Shaping a minibinder for a DUF2325 domain

How does a small protein hold a surface that is both greasy and charged? The site on this DUF2325 domain-containing protein from Myxococcia combines nonpolar strand residues with arginines, acidic groups and loops. A binder must cover the hydrocarbon without stranding polar groups away from water. Ours has 64 residues, arranged as a short strand and three helices. Nothing here is tested at the bench: every structure and every effect on binding comes from a model.

Target sequence: MVVAAHRVAVIGGDGRLRPGLVEAPEVVVFKSPRDGGNGDARRLEAALRAGSFGTLIVLTRWNSHSTTRKLRRLCKRLGVDVVVMR

Starting binder: ELEIELQENPSLRTVFYAFAFLARETGYRDRKIIKKNFKKLKKYLKKRGRFTEEVRKRLEKIAQ

The two are predicted to dock like this:
């Protein structure tokens, strides 16, 4: 049961979220592994498998190509929409 | 300079969320980045028959 809650996850940067995201009342920001976010990355993957998010935004500037590819593959398997931003 | 990369066929809700996130990350100060991504989304959605007047209005509101 994955698609009912359209919460948005963002992975990248230092984990800070700019206020005022109009279309998503709940957005959760995860640090990238490059910013000491290995625990955040594990929590994100667990949350994705648990169906906590309908959308994942990946900021490629702060994530390796391999990390980005892994997350895209996971999201495809789970039916989570993924968007990449450079 | 942030740029949205659309792959596969994300839901309209995801498109709106991604554009809103991009606009907020620029602080609404870099109008060129916002306009560039608006045009990209418009073209992408038009190709798929999904760029209705309602979608246009929603994207424009996000870009304010």
């Amino acid at each position: 049961m994955v698609v009912a809650a359209h919460r948005v996850a963002v992975i990248g940067g230092d984990g800070r979220l700019r206020p005022g995201l109009v279309e998503a009342p709940e957005v959760v920001v995860f640090k990238s592994p490059r910013d000491g976010g290995n625990g955040d990355a594990r929590r994100l993957e667990a949350a994705l498998r648990a169906g906590s998010f309908g959308t994942l935004i990946v900021l490629t500037r702060w994530n390796s190509h391999s990390t980005t590819r892994k997350l895209r593959r996971l999201c495809k398997r789970l039916g989570v929409d993924v968007v990449v931003m450079r | 300079e942030l740029e949205i990369e659309l792959q596969e066929n994300p839901s309209l809700r995801t498109v709106f969320y991604a554009f809103a996130f991009l606009a907020r990350e620029t602080g609404y100060r870099d109008r060129k980045i916002i306009k560039k991504n608006f045009k990209k989304l418009k073209k992408y959605l038009k190709k798929r028959g999904r760029f209705t007047e309602e979608v246009r209005k929603r994207l424009e509101k996000i870009a304010q």

All mutations are in the binder, and each variant is built from, and compared with, the best design so far.

1. What do p.Ala20Leu and p.Phe21Arg do in the first helix? Predicted binding is reduced. Leu20 reaches target Ala24, but Arg21 keeps only part of the phenylalanine's nonpolar surroundings, losing target Leu21 and Leu59. Placing a charge among target Val10, Ile57 and Met85 is probably costly, though the two mutations are not tested separately.

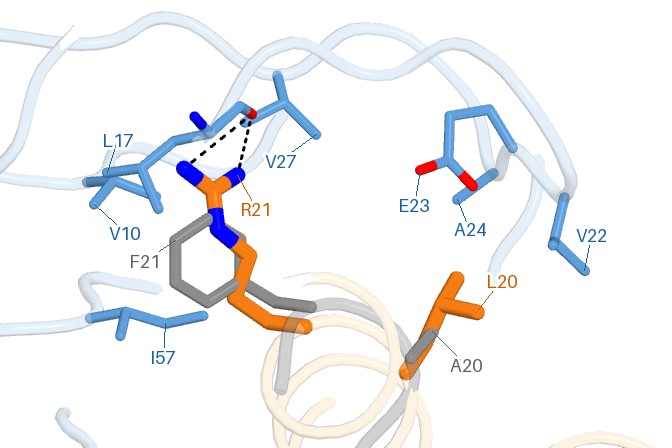
Mutations p.Phe21Arg and p.Ala20Leu near target Val10, Ala24 and Ile57, with old side chains gray, new ones orange and target residues blue. Only one of the repeated predictions is pictured each time, with dashes for its possible hydrogen bonds; the text goes by what most predictions agree on, which may be fewer bonds.

2. How about p.Glu5Pro in the strand, with p.Glu8Asp in the following loop? The pair is predicted to impair binding. Asp8 gains a salt bridge to target Arg72, while position 5 loses its salt bridge to target Arg86 and its backbone hydrogen bond to target Val84. Proline has no amide hydrogen to donate, so weakened strand pairing is a likely cause.

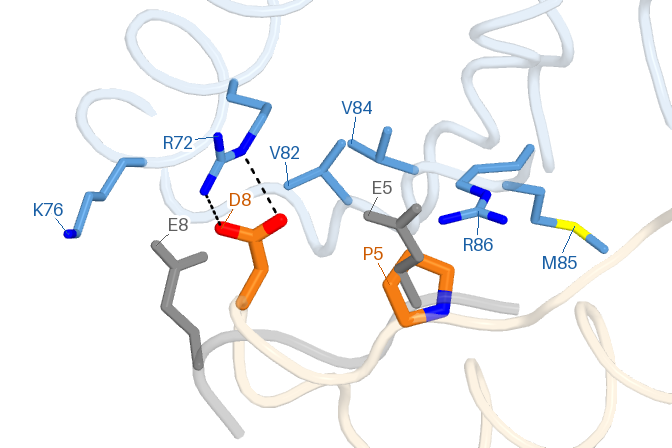
Mutations p.Glu5Pro and p.Glu8Asp near target Arg72, Val84 and Arg86.

3. Does p.Ser11Asn, just before the first helix, make a difference? Predicted affinity is far lower, and the model cannot place the binder reliably. Ser11 hydrogen-bonds to target Asp81 through both backbone and side chain. Asparagine is also polar, but its longer reach probably does not fit this close arrangement.

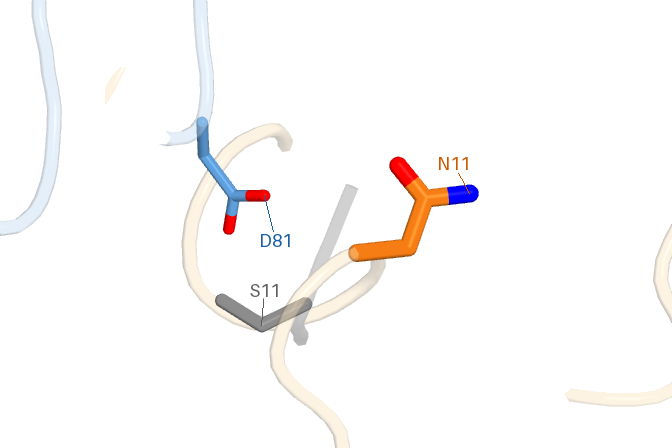
Mutation p.Ser11Asn beside target Asp81, overlaid on the earlier pose.

4. What follows from combining p.Glu3Asp, p.Glu5Arg and p.Arg24Leu? This variant is far inferior by the score and has no dependable pose. Both original glutamates form salt bridges with target Arg86, and Arg24 hydrogen-bonds to the backbone of target Gly20. Reversing a charge beside Arg86 is a plausible problem, but any of the three could contribute.

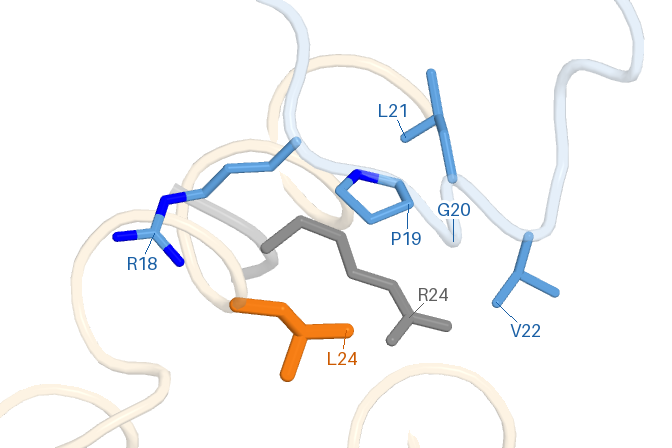
Mutation p.Arg24Leu near target Arg18, Pro19 and Gly20, overlaid on the earlier pose.

5. And p.Thr14Ile with p.Arg24Gln, both in the first helix? Predicted binding is sharply reduced, leaving the complex uncertain. The hydroxyl of Thr14 hydrogen-bonds to target Thr55 and Asp81. Isoleucine has similar branching but no hydroxyl, which may leave those partners unsatisfied; this pair alone cannot tell us what Gln24 contributes.

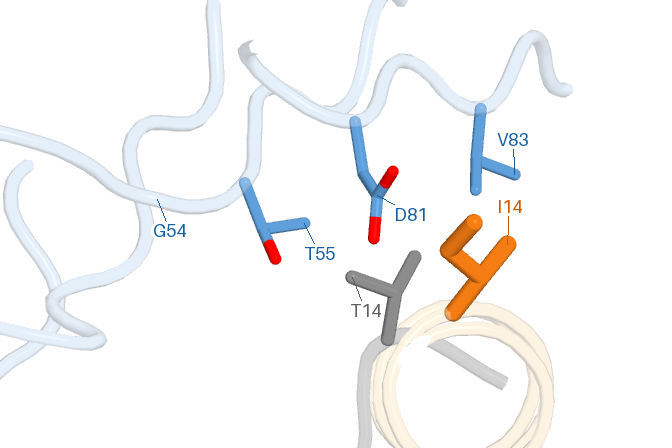
Mutation p.Thr14Ile near target Thr55 and Asp81, overlaid on the earlier pose.

6. What happens with p.Thr14Trp and p.Glu25Ala in the same helix? They are expected to hurt greatly, and no trustworthy arrangement emerges. Tryptophan puts a large ring where threonine fits against target Thr55 and Asp81, while alanine trims a side chain that touches target Arg18. Both replacements of Thr14 remove its hydroxyl, suggesting a shared cause.

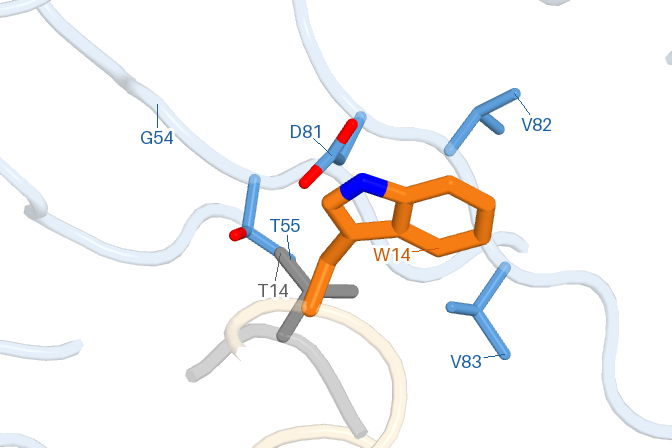
Mutation p.Thr14Trp near target Gly54, Thr55 and Asp81, overlaid on the earlier pose.

7. One helical turn along, what does p.Tyr17Asp do? Predicted affinity is much lower, with the binder's position unresolved. Tyr17 lies against target His6, Val8, Glu23 and Ala24 and hydrogen-bonds to the backbone of Glu23. Aspartate offers less surface and brings an acid near that glutamate, which this particular design may be unable to absorb.

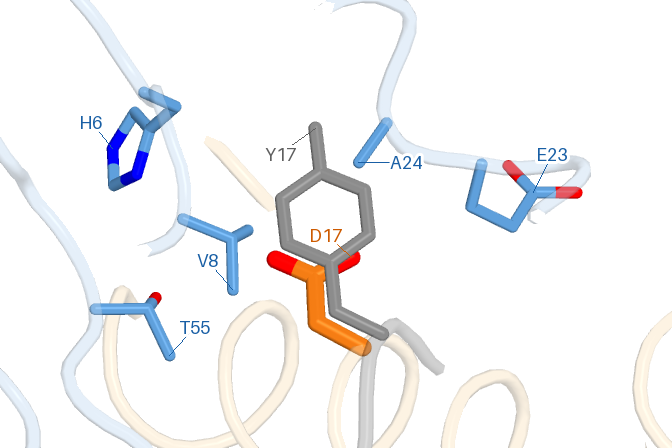
Mutation p.Tyr17Asp near target His6, Val8 and Glu23, overlaid on the earlier pose.

8. Where do p.Gln7Glu in the loop and p.Phe21Ile in the first helix take us? Predicted binding is improved, and both mutations are carried forward. At position 7, a hydrogen bond to target Arg72 becomes a salt bridge. Ile21 touches fewer residues than phenylalanine but stays against target Ile57 and Met85, and binder Leu6 now meets target Val83. Charge pairing plausibly helps, although the credit cannot be divided here.

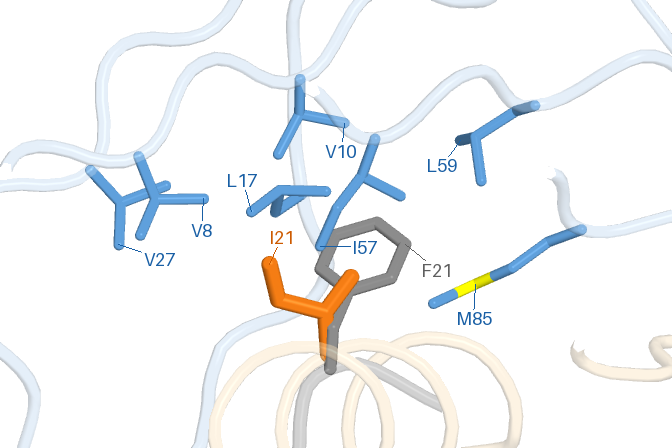
Mutation p.Phe21Ile near target Val10, Ile57, Leu59 and Met85.

9. What is the effect of p.Glu5Leu, p.Glu25Gln and p.Gly27Leu together? Predicted binding is essentially unchanged, so none is kept. Leu5 gives up the salt bridge to target Arg86 but still lies against it and preserves the backbone bond to target Val84. Gln25 loses a hydrogen bond to target Arg18, and Leu27 finds no lasting partner. A new salt bridge from binder Glu8 to target Arg72 may compensate.

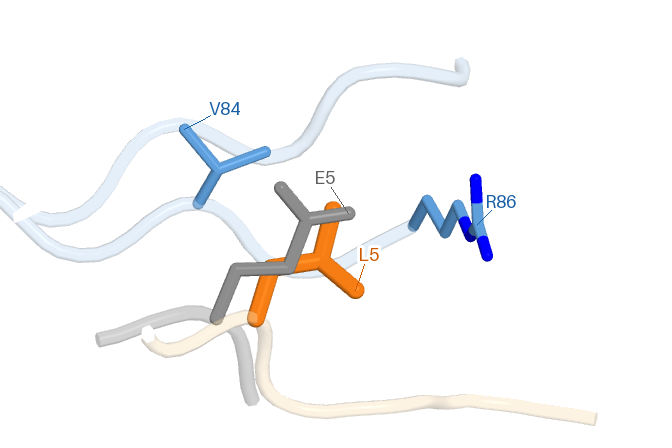
Mutation p.Glu5Leu beside target Val84 and Arg86.

10. Does p.Lys61Arg, in the third helix, matter? Predicted affinity stays about level, and Lys61 remains. Neither side chain makes sustained contact with the target in this design, and the charge is the same.

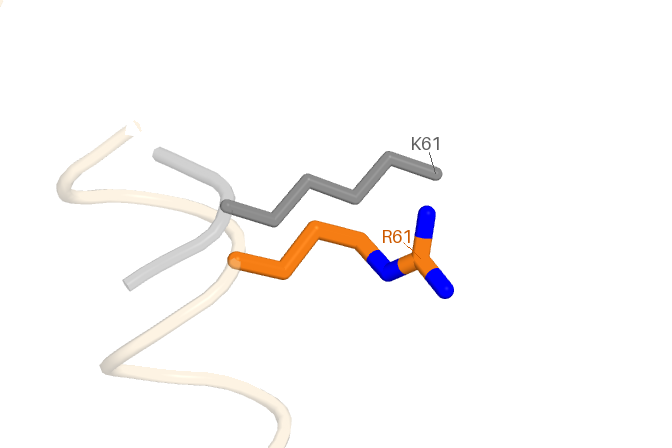
Mutation p.Lys61Arg, with no target residue near enough to be drawn.

11. What about p.Glu5Arg with p.Leu6Tyr, at the end of the strand? They are predicted to impair binding severely. Arg5 loses the pairing with target Val84 and the contact with target Arg86, ending up beside the like charge of target Arg72. Tyr6 abandons target Val83, and binder Ile4 leaves target Met85. The strand appears dislodged, perhaps by repulsion, by the bulkier ring, or by both.

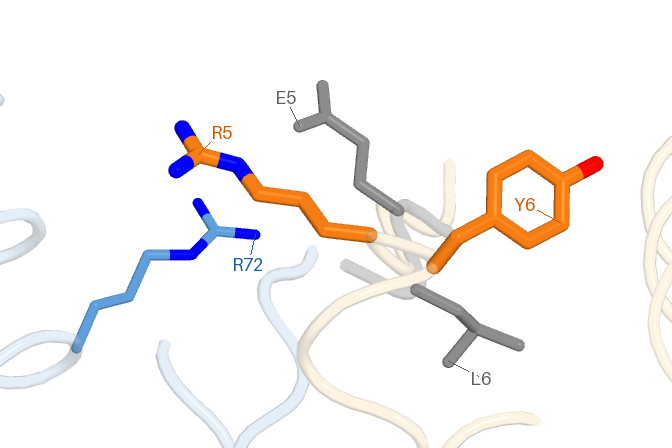
Mutations p.Glu5Arg and p.Leu6Tyr near target Arg72, with the old binder overlaid on the new pose.

12. How does the binder respond to p.Leu6Tyr, p.Ser11Tyr and p.Arg13His? Predicted binding is greatly reduced, and the model settles on no reliable complex. The original residues contact target Val83, Asp81 and His6, respectively. Since asparagine alone is so damaging at position 11, the still larger tyrosine is a reasonable suspect, though not the only one.

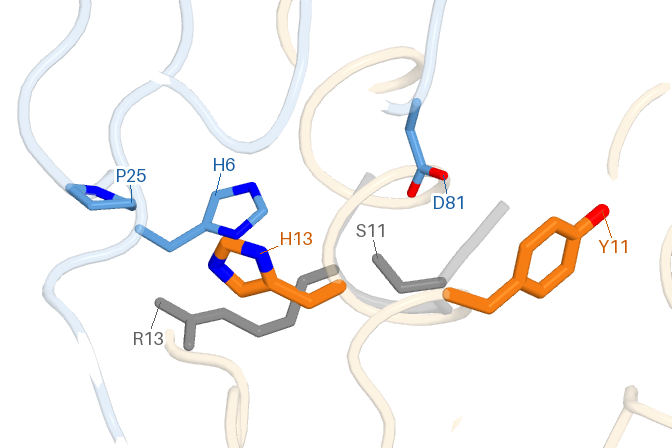
Mutations p.Ser11Tyr and p.Arg13His near target His6, Pro25 and Asp81, overlaid on the earlier pose.

13. What if p.Tyr17Asp is now paired with p.Ile21Phe? Predicted binding is about the same, and the pair is set aside. Asp17 keeps contact with target Val8 and Pro25, while Phe21 adds target Val10. This sequence differs from variant 7 only in having Glu7, which here rests against target Arg72. That glutamate seems to steady the complex enough to tolerate losing the tyrosine.

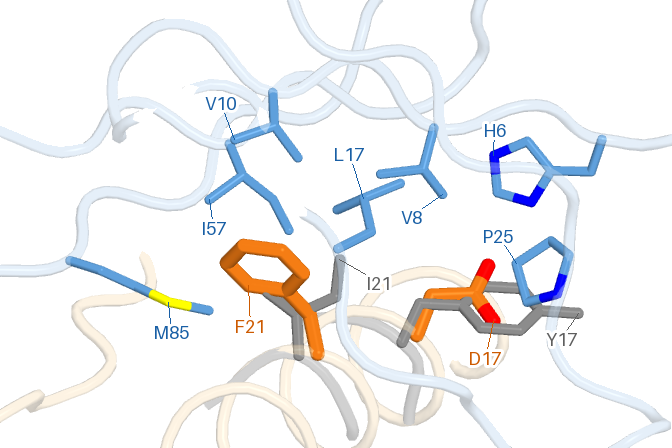
Mutations p.Ile21Phe and p.Tyr17Asp near target Val8, Val10, Pro25 and Met85.

14. What does p.Arg13Leu do on its own, early in the first helix? There is no appreciable change in predicted affinity, so Arg13 stays. Arginine rests on target His6, whereas leucine only grazes His6 and Val22. Either that contact is worth little, or new packing by binder Tyr17 and Ile21 offsets its loss.

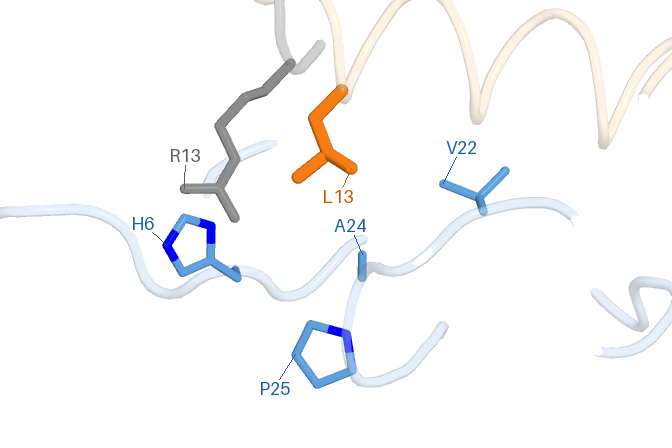
Mutation p.Arg13Leu near target His6 and Val22.

15. And p.Arg24Gln by itself? It is predicted to improve binding and joins the best design so far. Arg24 lies against target Leu17 and Gly20; Gln24 instead meets target Arg16, while binder Tyr17 and Ala20 settle onto target Leu17. A neutral amide probably suits a loop bearing Arg16 and Arg18 better than another positive charge. This also points toward Ile14 as the trouble in variant 5, although the background differs.

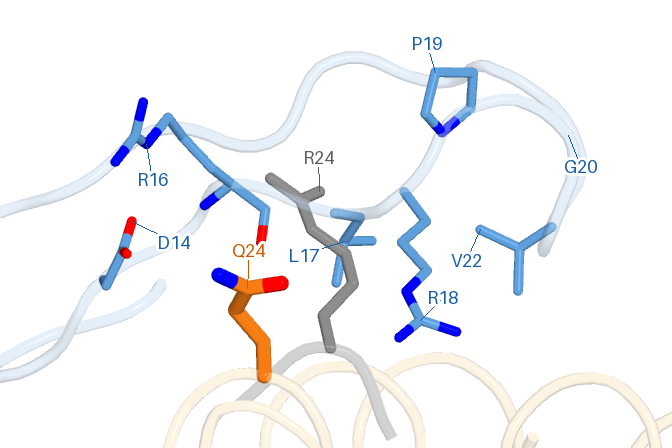
Mutation p.Arg24Gln near target Arg16, Leu17, Arg18 and Gly20.

16. What comes of p.Glu3Val in the strand and p.Arg50Met in a later loop? Predicted binding is effectively unchanged, and neither is adopted. Val3 maintains the backbone hydrogen bond to target Arg86, suggesting that the main chain does the work here. Position 50 has no persistent target contact with either side chain.

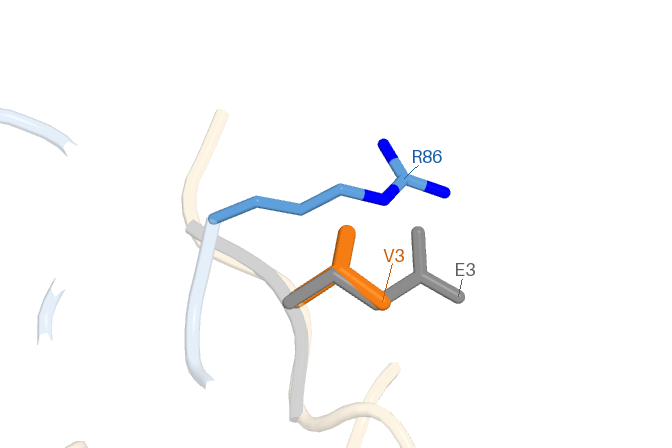
Mutation p.Glu3Val beside target Arg86.

17. How do the loop mutations p.Leu2Gln, p.Pro10His and p.Tyr28Lys fare? Predicted affinity is lower. His10 gains a hydrogen bond to target Asp81, but Gln2 loses the leucine's contact with target Met85, and Lys28 loses the tyrosine's contact with target Arg18. The lost packing may outweigh the new bond, and removing proline may also loosen the loop.

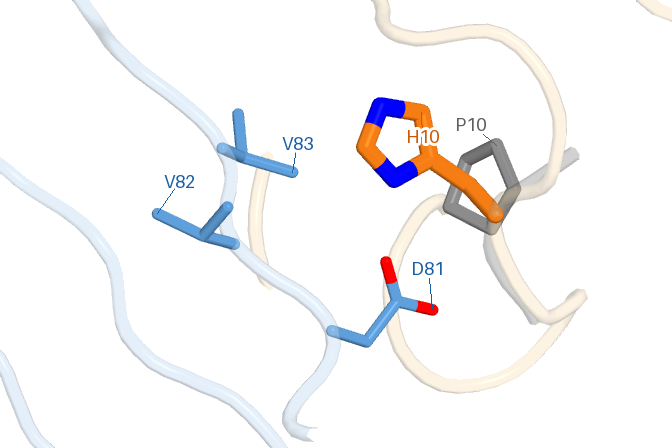
Mutation p.Pro10His near target Asp81, Val82 and Val83.

18. What should we expect from p.Glu5Ala with p.Arg13Lys? They are expected to hurt binding. Lys13 preserves the contacts with target His6 and adds a salt bridge to target Glu26. Ala5 keeps the backbone bond to target Val84 but cannot reach target Arg86. Since leucine does reach it and is tolerated in variant 9, side-chain length may matter, though neither variant isolates position 5.

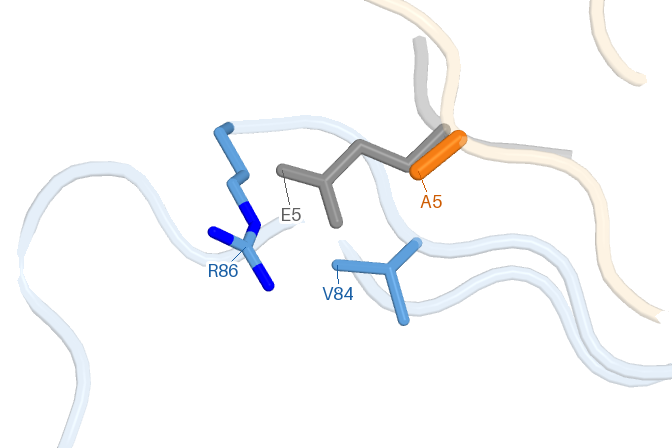
Mutation p.Glu5Ala beside target Val84 and Arg86.

19. What do p.Glu1Ser at the amino terminus, p.Tyr17Ala and p.Lys61Arg do together? The variant is superior by the score, and all three are kept. Ser1, like glutamate, only brushes target Arg86. Ala17 surrenders most of the tyrosine's packing, while Arg61 now meets target Val22 and binder Arg58 hydrogen-bonds to the backbone of target Glu23. Removing the ring may let the third helix approach, but the contacts do not establish which mutation helps.

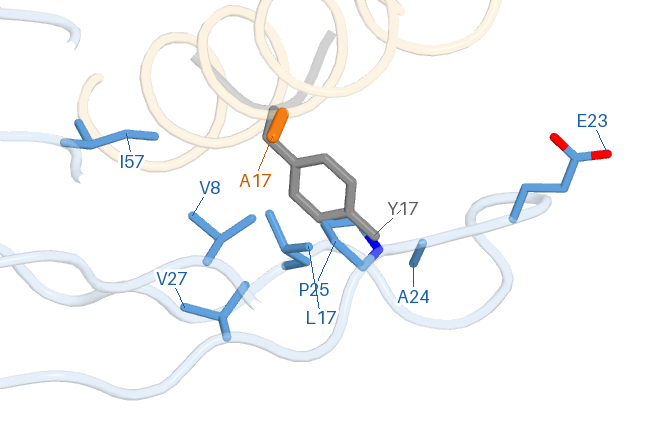
Mutation p.Tyr17Ala near target Val8, Leu17, Pro25 and Ile57.

Variant 19 is the best overall, with a confidently modelled interface and far better predicted binding than the start. It carries p.Glu1Ser, p.Gln7Glu, p.Tyr17Ala, p.Phe21Ile, p.Arg24Gln and p.Lys61Arg.

Final binder: SLEIELEENPSLRTVFAAFAILAQETGYRDRKIIKKNFKKLKKYLKKRGRFTEEVRKRLERIAQ

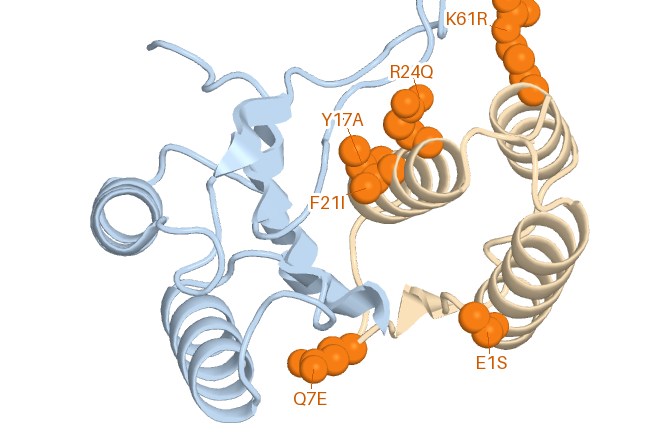
The final complex, with the target pale blue, the binder pale orange and the side chains that differ from the start as orange spheres.

So what does this target want? The predictions favor a binder strand that pairs through positions 3 and 5 with target Arg86 and Val84, with a long, uncharged or acidic side chain at 5 and glutamate at 7 facing target Arg72. They favor the small hydroxyl residues Ser11 and Thr14 at target Asp81, and nonpolar side chains at 2, 4, 6, 18, 21 and 22 over the patch around target Ile57, Val83 and Met85, although several of those positions are never varied.

Along the target's loop, the predictions favor neutral Gln24 beside Arg16. Binder Arg58 and Arg61 also reach target Glu23 and Val22, and position 17 can be small once the other gains are in place. The things to avoid, judging mostly from combined mutations, are proline or arginine at 5, tyrosine at 6, larger residues at 11 or 14, and a charge at 21.